# A nanobody against the strand surface of MshP

The site on MshP, an MSHA biogenesis protein from Vibrio rotiferianus, poses an awkward chemical problem. Its strands display mostly polar and charged side chains, with only an occasional leucine or tryptophan, so a binder must replace the hydrogen bonds they make with water while finding some nonpolar surface to bury.

Target sequence: MKLNWSNQDAVTREYLGSQAWFYAQSTTEWGLTELYPLGEVTPDISDNCTNNVNGMPPAINYGNCRLISLTCQNTNKRLDGESFFRIAALVECGSGANTVQRSQEVWVKE

Starting nanobody: QVQLVESGGGLVQPGGSLRLSCAASGFTFSDYTMNWYRQVPGQGLEWVTSIDSDGDTFYADSVKGRFTVSRDNPKSTVSLQMNSLKPEDTGVYYCMAENFRNGGEVHWGQGTQVTVSS

Predicted starting complex, target first:
């Protein structure tokens, strides 16, 4: 019967899920600051996406969580000719049977 | 219960093609962004491609022009057409579903092995 184990695990997993989602959001916000660094008047967003977001570990203390995936991609899907960039983060918290992951994305127009 | 089941993996020679499929159940498929990740032995997970709920597609630089992701919402399936395969494409390919509007929950499949070798 999963009910007793499920109740305690559900509370734990909600807490860990909220943590993971918070860090996923924080990671995408960090990525935004790396795309548009303070002091850059005409930033090269494509270069920053590759070198600053994909190429560097985030300046974030994940505590008891860890970053699983951070990607920045130039999207060519929009046929109207505008360049959009996507930052997506996947974060994991907990361990063993109480491991939860959460993700977040943000979109940025050049 | 949420399930993602990958299929279509196998052994193929360099330059060959494979088509992976992922059948989904237990959630509203059309609301989810679907992803393919791969794991090369001894390395971590590598994001390969995504297709969001609007049908917009995204690809890792290492697979652009060779791989095409697609989805069939009525059949609750996502597919990955892999062409011009290289030995470095070898790995276990995982289907992953995520809904960014619902707290960022993610679901993983069991994986399917792709081996590109002479």
């Amino acid at each position: 019967m999963k009910l007793n184990w499920s109740n305690q695990d559900a509370v734990t997993r909600e807490y860990l899920g909220s943590q993971a989602w918070f860090y996923a959001q924080s990671t995408t916000e960090w990525g935004l600051t790396e795309l548009y660094p303070l002091g850059e008047v005409t930033p090269d967003i494509s270069d920053n996406c590759t070198n600053n977001v994909n190429g560097m570990p985030p300046a974030i203390n994940y505590g008891n969580c860890r970053l699983i995936s951070l990607t920045c991609q130039n999207t060519n899907k929009r046929l109207d000719g505008e360049s959009f960039f996507r930052i997506a983060a996947l974060v994991e918290c907990g361990s063993g049977a109480n491991t939860v992951q959460r993700s977040q994305e943000v979109w940025v127009k050049e | 219960q949420v399930q993602l089941v990958e299929s279509g993996g196998g052994l193929v020679q360099p330059g060959g093609s494979l088509r992976l499929s992922c059948a989904a159940s237990g959630f509203t498929f059309s609301d989810y962004t679907m992803n393919w990740y791969r794991q090369v032995p001894g390395q971590g997970l590598e994001w390969v491609t995504s297709i969001d709920s609007d049908g917009d597609t995204f690809y890792a630089d290492s697979v652009k022009g060779r791989f095409t992701v697609s989805r069939d919402n009525p059949k609750s399936t996502v597919s990955l057409q892999m062409n011009s395969l290289k030995p470095e494409d070898t790995g276990v390919y995982y289907c992953m579903a995520e809904n960014f509007r619902n707290g960022g929950e993610v679901h993983w499949g069991q994986g399917t092995q792709v081996t590109v070798s002479s």

All structures and binding changes here come from computational prediction, not from experiments. Numbering runs sequentially along each chain, without an antibody scheme.

Initially, the binder's CDR3 lies along target residues Gln101 to Glu105, its CDR2 sits by target Thr75, Lys77, Arg86 and Trp107, and its framework reaches target Ser69, Thr71, Gln73 and Gln101. Each trial mutates the running best.

## CDR3 and the strand around target Ser103

Trial 1 combines D56L, G103I and G104E. Binder Asp56 rests against target Lys77, while the backbones of Gly103 and Gly104 hydrogen-bond to target Arg102 and Ser103, respectively. Predicted binding is much weaker. The variant cannot be placed reliably, but side chains added to the glycines may hold CDR3 away from the strand.

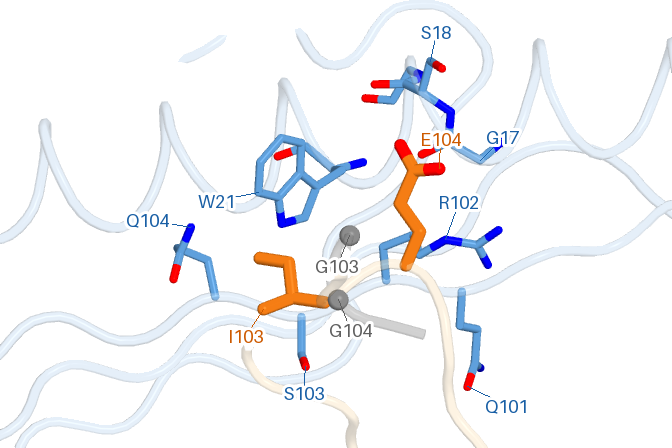
G103I and G104E overlaid on the earlier pose, with old side chains gray, new ones orange, and target residues, including Arg102 and Ser103, blue. Each close-up shows one of several predicted models, with close polar atoms joined by dashes; only those that persist from model to model count as bonds in the text.

Trial 2 changes the same glycines with G103A and G104K, adding F100Y where the binder's phenylalanine lies across target Ser103, Gln104 and Glu105. Predicted affinity falls steeply, and no convincing complex emerges. Disturbed backbone pairing with target Ser103 is one possible cause.

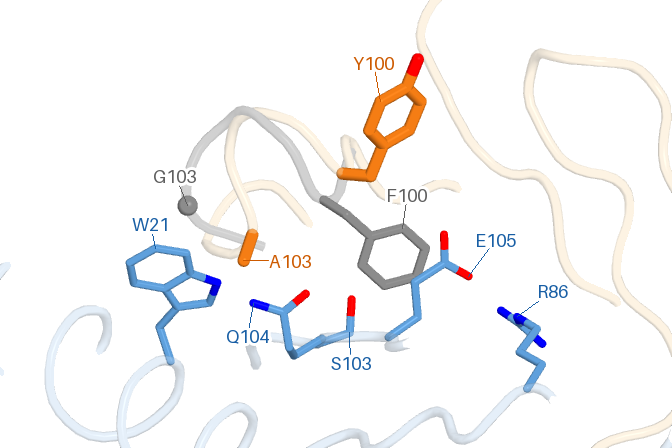
F100Y and G103A on the earlier pose, near target Trp21, Ser103 and Glu105.

In trial 3, G103W and G104T accompany E98Y, which replaces a glutamate hydrogen-bonded to target Ser103. This variant is expected to be a far weaker binder. Its placement is uncertain, though three larger residues could well crowd a loop running so close to the target.

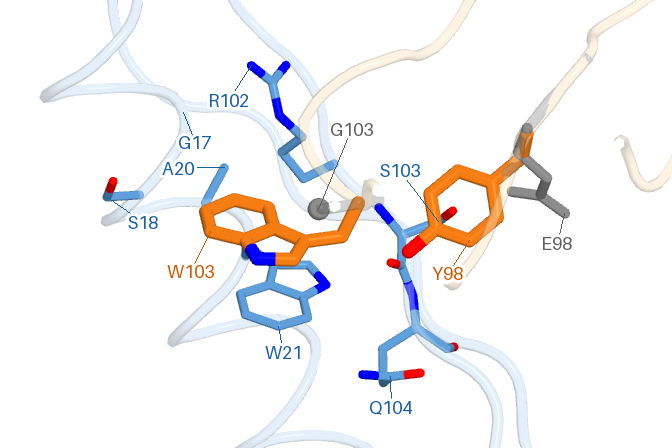
G103W and E98Y on the earlier pose, with target Trp21, Arg102 and Ser103.

Trial 4 pairs F100Y, at the ring covering that strand, with S30G and G55D, at positions lacking any consistent target contact. Predicted binding is reduced, with no dependable pose. Suspicion falls on the added hydroxyl, although gaining or losing a glycine can also reshape a loop.

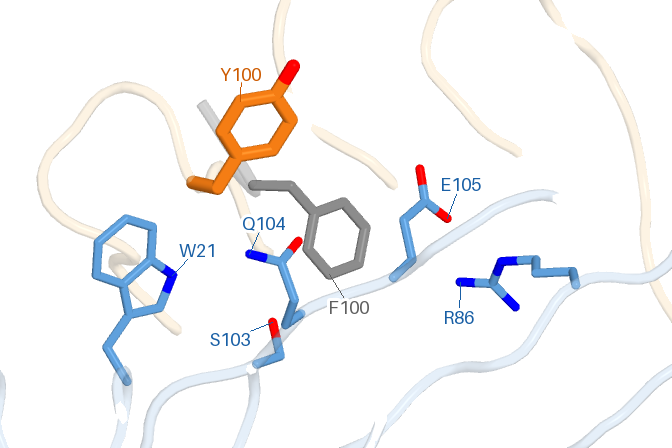
F100Y on the earlier pose, beside target Arg86, Ser103, Gln104 and Glu105.

## The patch around target Arg86 and Trp107

Trial 5 introduces G55R, F58K and M96F. Binder Gly55 has no regular partner, Phe58 lies against target Thr75, Arg86 and Trp107, and binder Met96 grazes target Leu90. Predicted affinity is much lower. No reliable contacts can be read, but extra positive charge may be unwelcome near target Arg86 and Lys77.

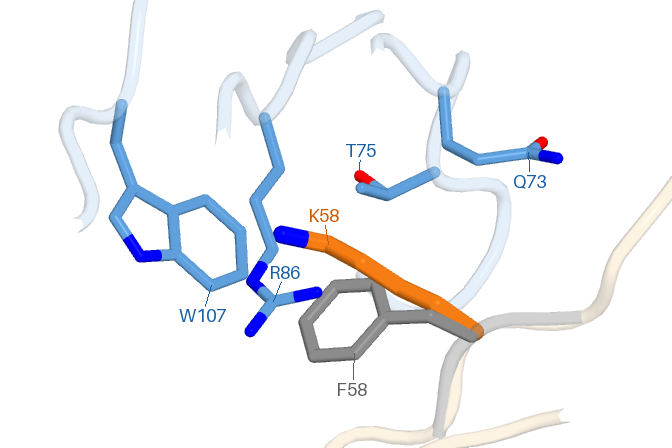
F58K on the earlier pose, among target Gln73, Thr75, Arg86 and Trp107.

Trial 6 adds hydroxyls to both contacting phenylalanines through F58Y and F100Y, while E98F replaces the glutamate bonded to target Ser103. Predicted binding is greatly reduced, leaving the pose unresolved. Phenylalanine cannot supply that side-chain hydrogen bond, which may be part of the cost.

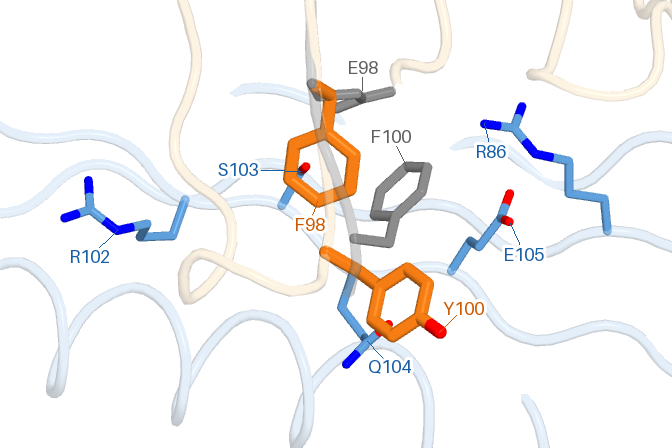
F100Y and E98F on the earlier pose, facing target Arg86, Ser103 and Glu105.

Trial 7 makes D52G, F100H and G104D. Binder Asp52 only brushes target Trp107, whereas the other two positions engage the strand around target Ser103. Predicted affinity drops sharply, and the binder finds no clear position. A more polar ring and a less flexible backbone could both loosen CDR3.

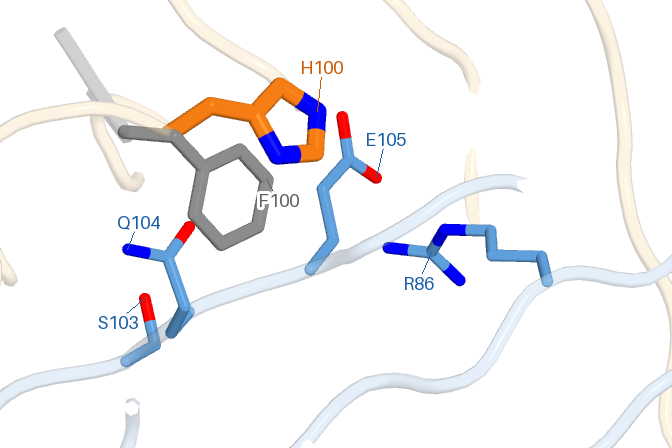
F100H on the earlier pose, with target Arg86, Ser103, Gln104 and Glu105.

With F58Y, F100W and G104F, trial 8 enlarges both contacting rings and the glycine paired with target Ser103. The expected result is a much weaker binder, without a trustworthy pose. Every replacement of binder Gly104 so far accompanies a large loss, suggesting little room there, though none is tested alone.

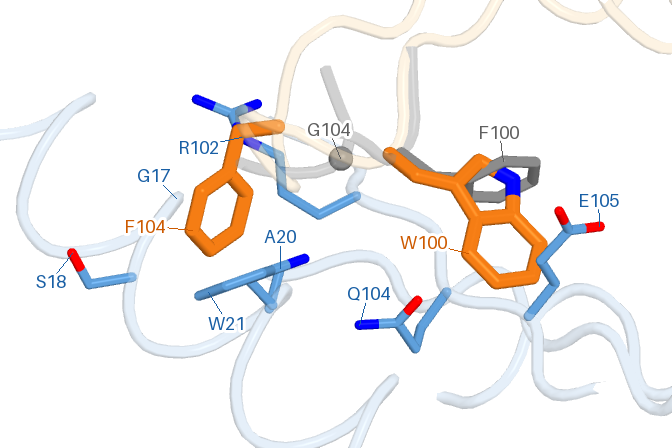
F100W and G104F on the earlier pose, near target Trp21, Arg102 and Gln104.

## CDR2 and the stretch from target Gln73 to Lys77

Trial 9, still working from the starting sequence, brings S50F, T57S and Y59H. Binder Ser50 scarcely reaches target Arg86, binder Thr57 has no lasting contact, and the Tyr59 backbone hydrogen-bonds to target Gln73. Predicted binding is stronger, and all three mutations enter the running best. Binder Phe50 takes over from Phe58 against target Arg86, and binder Asp52 gains a salt bridge to target Lys77; neither Ser57 nor His59 holds a steady contact. An aromatic face suits arginine's flat guanidinium group, so S50F is a plausible contributor, but its effect is not isolated.

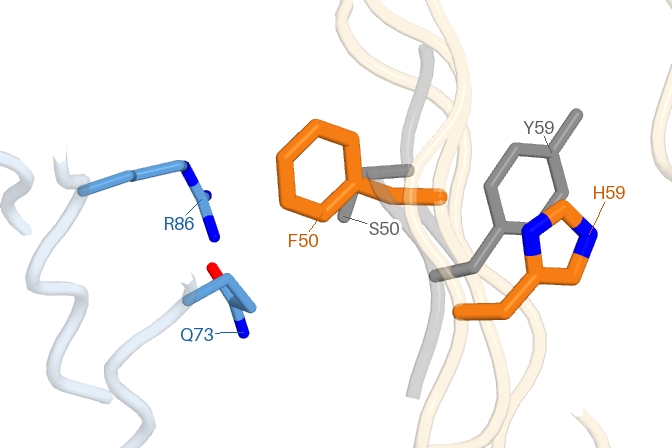
S50F and Y59H with target Gln73 and Arg86.

Trial 10 tests F58T alone, removing a ring that still touches target Thr75 and Trp107. Predicted affinity rises, and the mutation is kept. Binder Thr58 settles against target Gln73, and the neighbouring Ser57 gains a backbone hydrogen bond to target Asn76. With binder Phe50 covering target Arg86, the smaller residue may let CDR2 approach the target loop more closely.

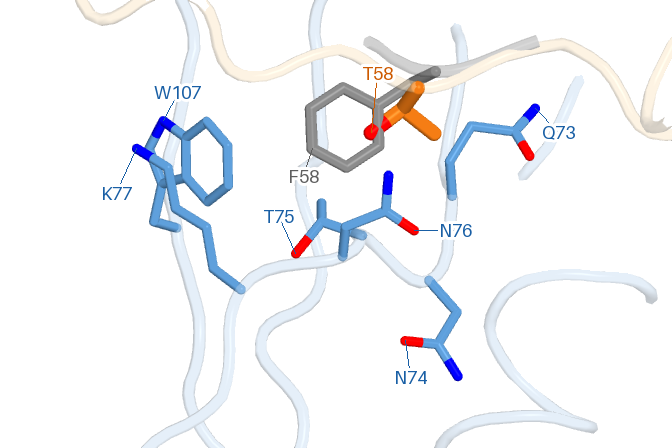
F58T beside target Gln73, Thr75, Asn76 and Trp107.

Trial 11, D52N, neutralizes the aspartate bridging to target Lys77. Predicted binding is far weaker, and no pose is well supported. Because asparagine is nearly the same shape, the loss probably reflects the missing charge or altered hydrogen bonding.

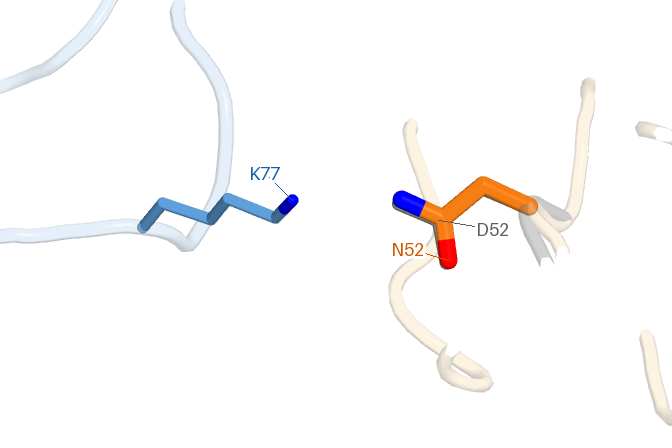
D52N on the earlier pose, opposite target Lys77.

## The CDR3 tip and the CDR2 face

Trial 12 applies N99D, R101S and G103A. The first two positions make no persistent contact, while the glycine backbone bonds to target Arg102. Predicted binding is improved, making this the running best. Binder Asp99 and Ser101 remain unengaged, and Ala103 only skims target Trp21 and Arg102. Elsewhere, binder Phe50 gains packing against target Thr75, and binder Glu98 against target Ser103. The benefit may be indirect, through loop shape or a more negative charge near a site bearing arginines and lysine.

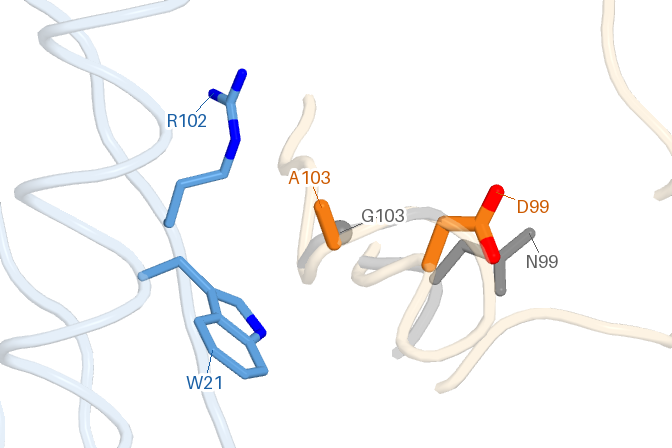
G103A and N99D with target Trp21 and Arg102.

Trial 13 combines the reversions F50S and S57T with F100Y. Binder Phe50 now covers target Thr75, Arg86 and Trp107, binder Ser57 pairs backbones with target Asn76, and binder Phe100 still spans its strand. Predicted affinity is far lower. The nanobody adopts a different pose, with its Ser50 grazing target Arg66, its Tyr100 grazing target Gly63, and its Thr57 disengaged. Altering both aromatic contacts together probably undermines the original arrangement.

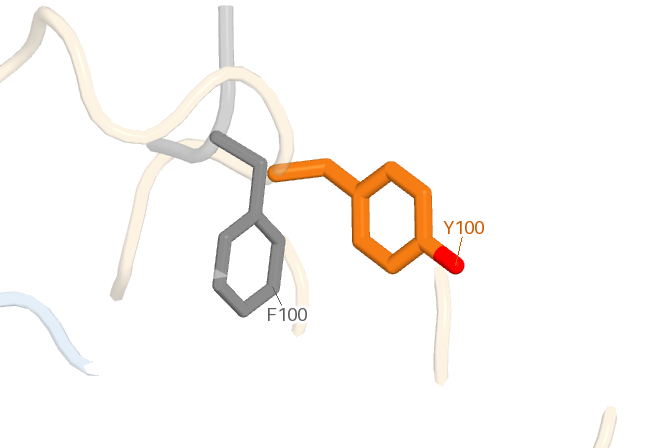
F100Y with the old binder laid onto the new pose, where no target residue is near enough to draw.

Trial 14 makes T33D, T58Y and F100Y. Binder Thr33 lightly touches target Arg86, binder Thr58 meets target Gln73 and bonds to the Asn74 backbone, and binder Phe100 covers target Ser103 to Glu105. Predicted binding weakens greatly, with no secure placement. Restored bulk at position 58 or the hydroxyl at 100 could be responsible.

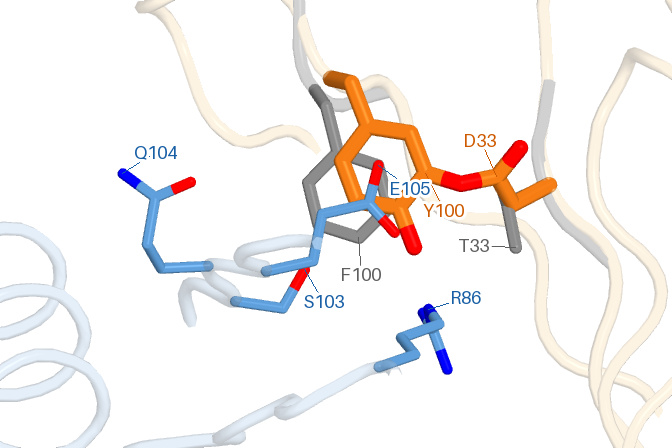
F100Y and T33D on the earlier pose, near target Arg86, Ser103 and Glu105.

In trial 15, F50D alone replaces the ring lying on target Thr75, Arg86 and Trp107. The variant is expected to be a much weaker binder and has no reliable pose. Although aspartate could in principle pair with the arginine, this patch appears to prefer a broad nonpolar face.

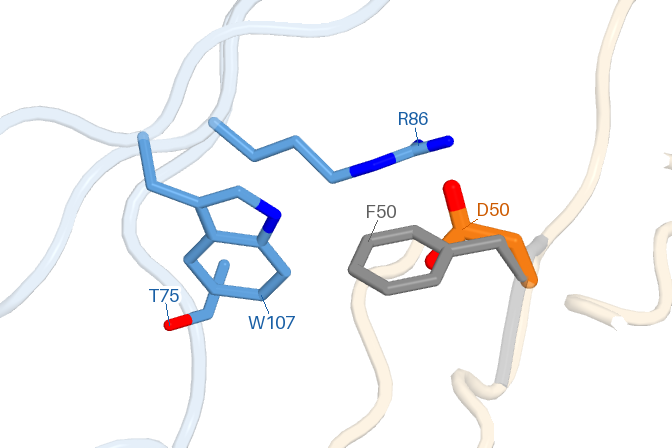
F50D on the earlier pose, against target Thr75, Arg86 and Trp107.

Trial 16, A103V, enlarges the alanine that skims target Trp21 and Arg102. Predicted affinity falls. Yet the valine's backbone bonds to target Arg102, binder Tyr37 bonds to target Ser69, and binder Asp52 and Asp54 form salt bridges to target Lys77 that the running best lacks. These contacts do not explain the loss; perhaps a branched side chain strains the loop.

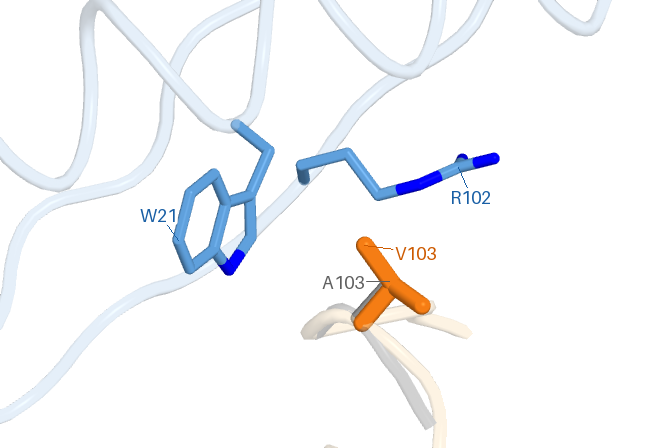
A103V beside target Trp21 and Arg102.

Trial 17 uses F100K to exchange the ring over target Ser103, Gln104 and Glu105 for a flexible cation. Predicted binding is reduced. The lysine touches target Glu105 and forms a salt bridge with it, but binder Glu98 now sits near that same negative charge and loses its packing on target Ser103. Binder Phe50 also slips off target Thr75. An exposed ion pair seems a poor substitute for the ring's coverage.

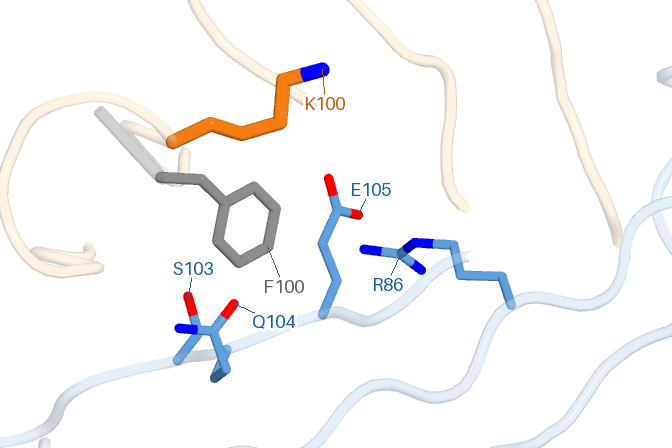
F100K with target Arg86, Ser103, Gln104 and Glu105.

Trial 18 combines F50Y, D56P and G104D, changing the ring on target Arg86, an aspartate now salt-bridged to target Lys77, and the glycine paired with target Ser103. Predicted affinity is much lower, and the complex is poorly defined. Any of the three could be responsible, since each alters an established contact.

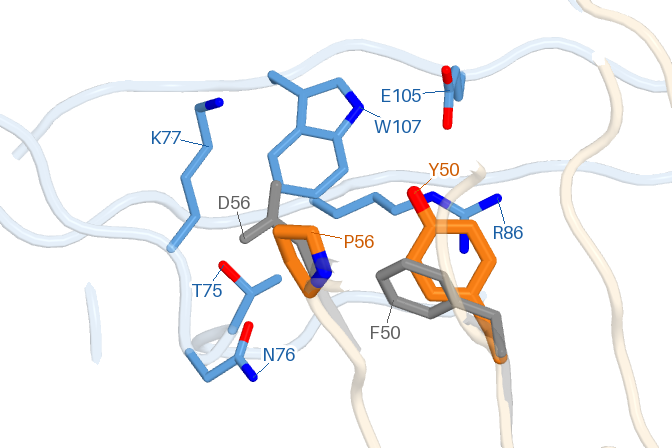
F50Y and D56P on the earlier pose, near target Thr75, Lys77, Arg86 and Trp107.

## The whole interface

The best design overall comes from trial 12 and carries S50F, T57S, F58T, Y59H, N99D, R101S and G103A. Its predicted binding is much stronger than that of the start, and its interface is modelled with confidence.

Final sequence: QVQLVESGGGLVQPGGSLRLSCAASGFTFSDYTMNWYRQVPGQGLEWVTFIDSDGDSTHADSVKGRFTVSRDNPKSTVSLQMNSLKPEDTGVYYCMAEDFSNAGEVHWGQGTQVTVSS

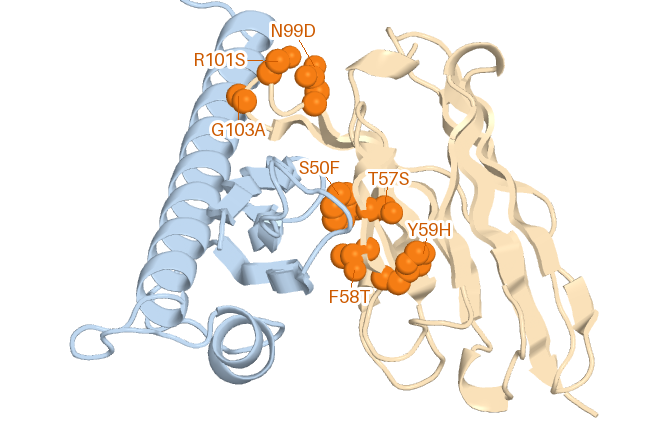
The final complex, with the target pale blue, the binder pale orange and side chains differing from the start as orange spheres.

The predictions favor two phenylalanines on the binder: Phe50 over target Thr75, Arg86 and Trp107, and Phe100 across target Ser103 to Glu105. In CDR2 they favor a small polar residue, threonine, at 58, with the backbone at 57 pairing with target Asn76. Binder Asp56 supplies the salt bridge to target Lys77, and binder Asp52 appears worth keeping although its own bridge comes and goes.

In CDR3, the favored design keeps Glu98 bonded to target Arg86 and Ser103, a small residue at binder position 103, and glycine at 104 for backbone pairing. Binder Tyr37, Trp47, Lys64, Glu105, Val106 and Trp108 complete the interface but are never varied.

Single mutations argue against aspartate at 50, asparagine at 52, lysine at 100 and valine at 103. Tyrosine at 100 and replacements of Gly104 also consistently accompany weaker predicted binding, though only in combinations. Overall, the predictions favor nonpolar rings on the two packing patches, acidic partners for the target's basic residues, and compact side chains where the two backbones meet.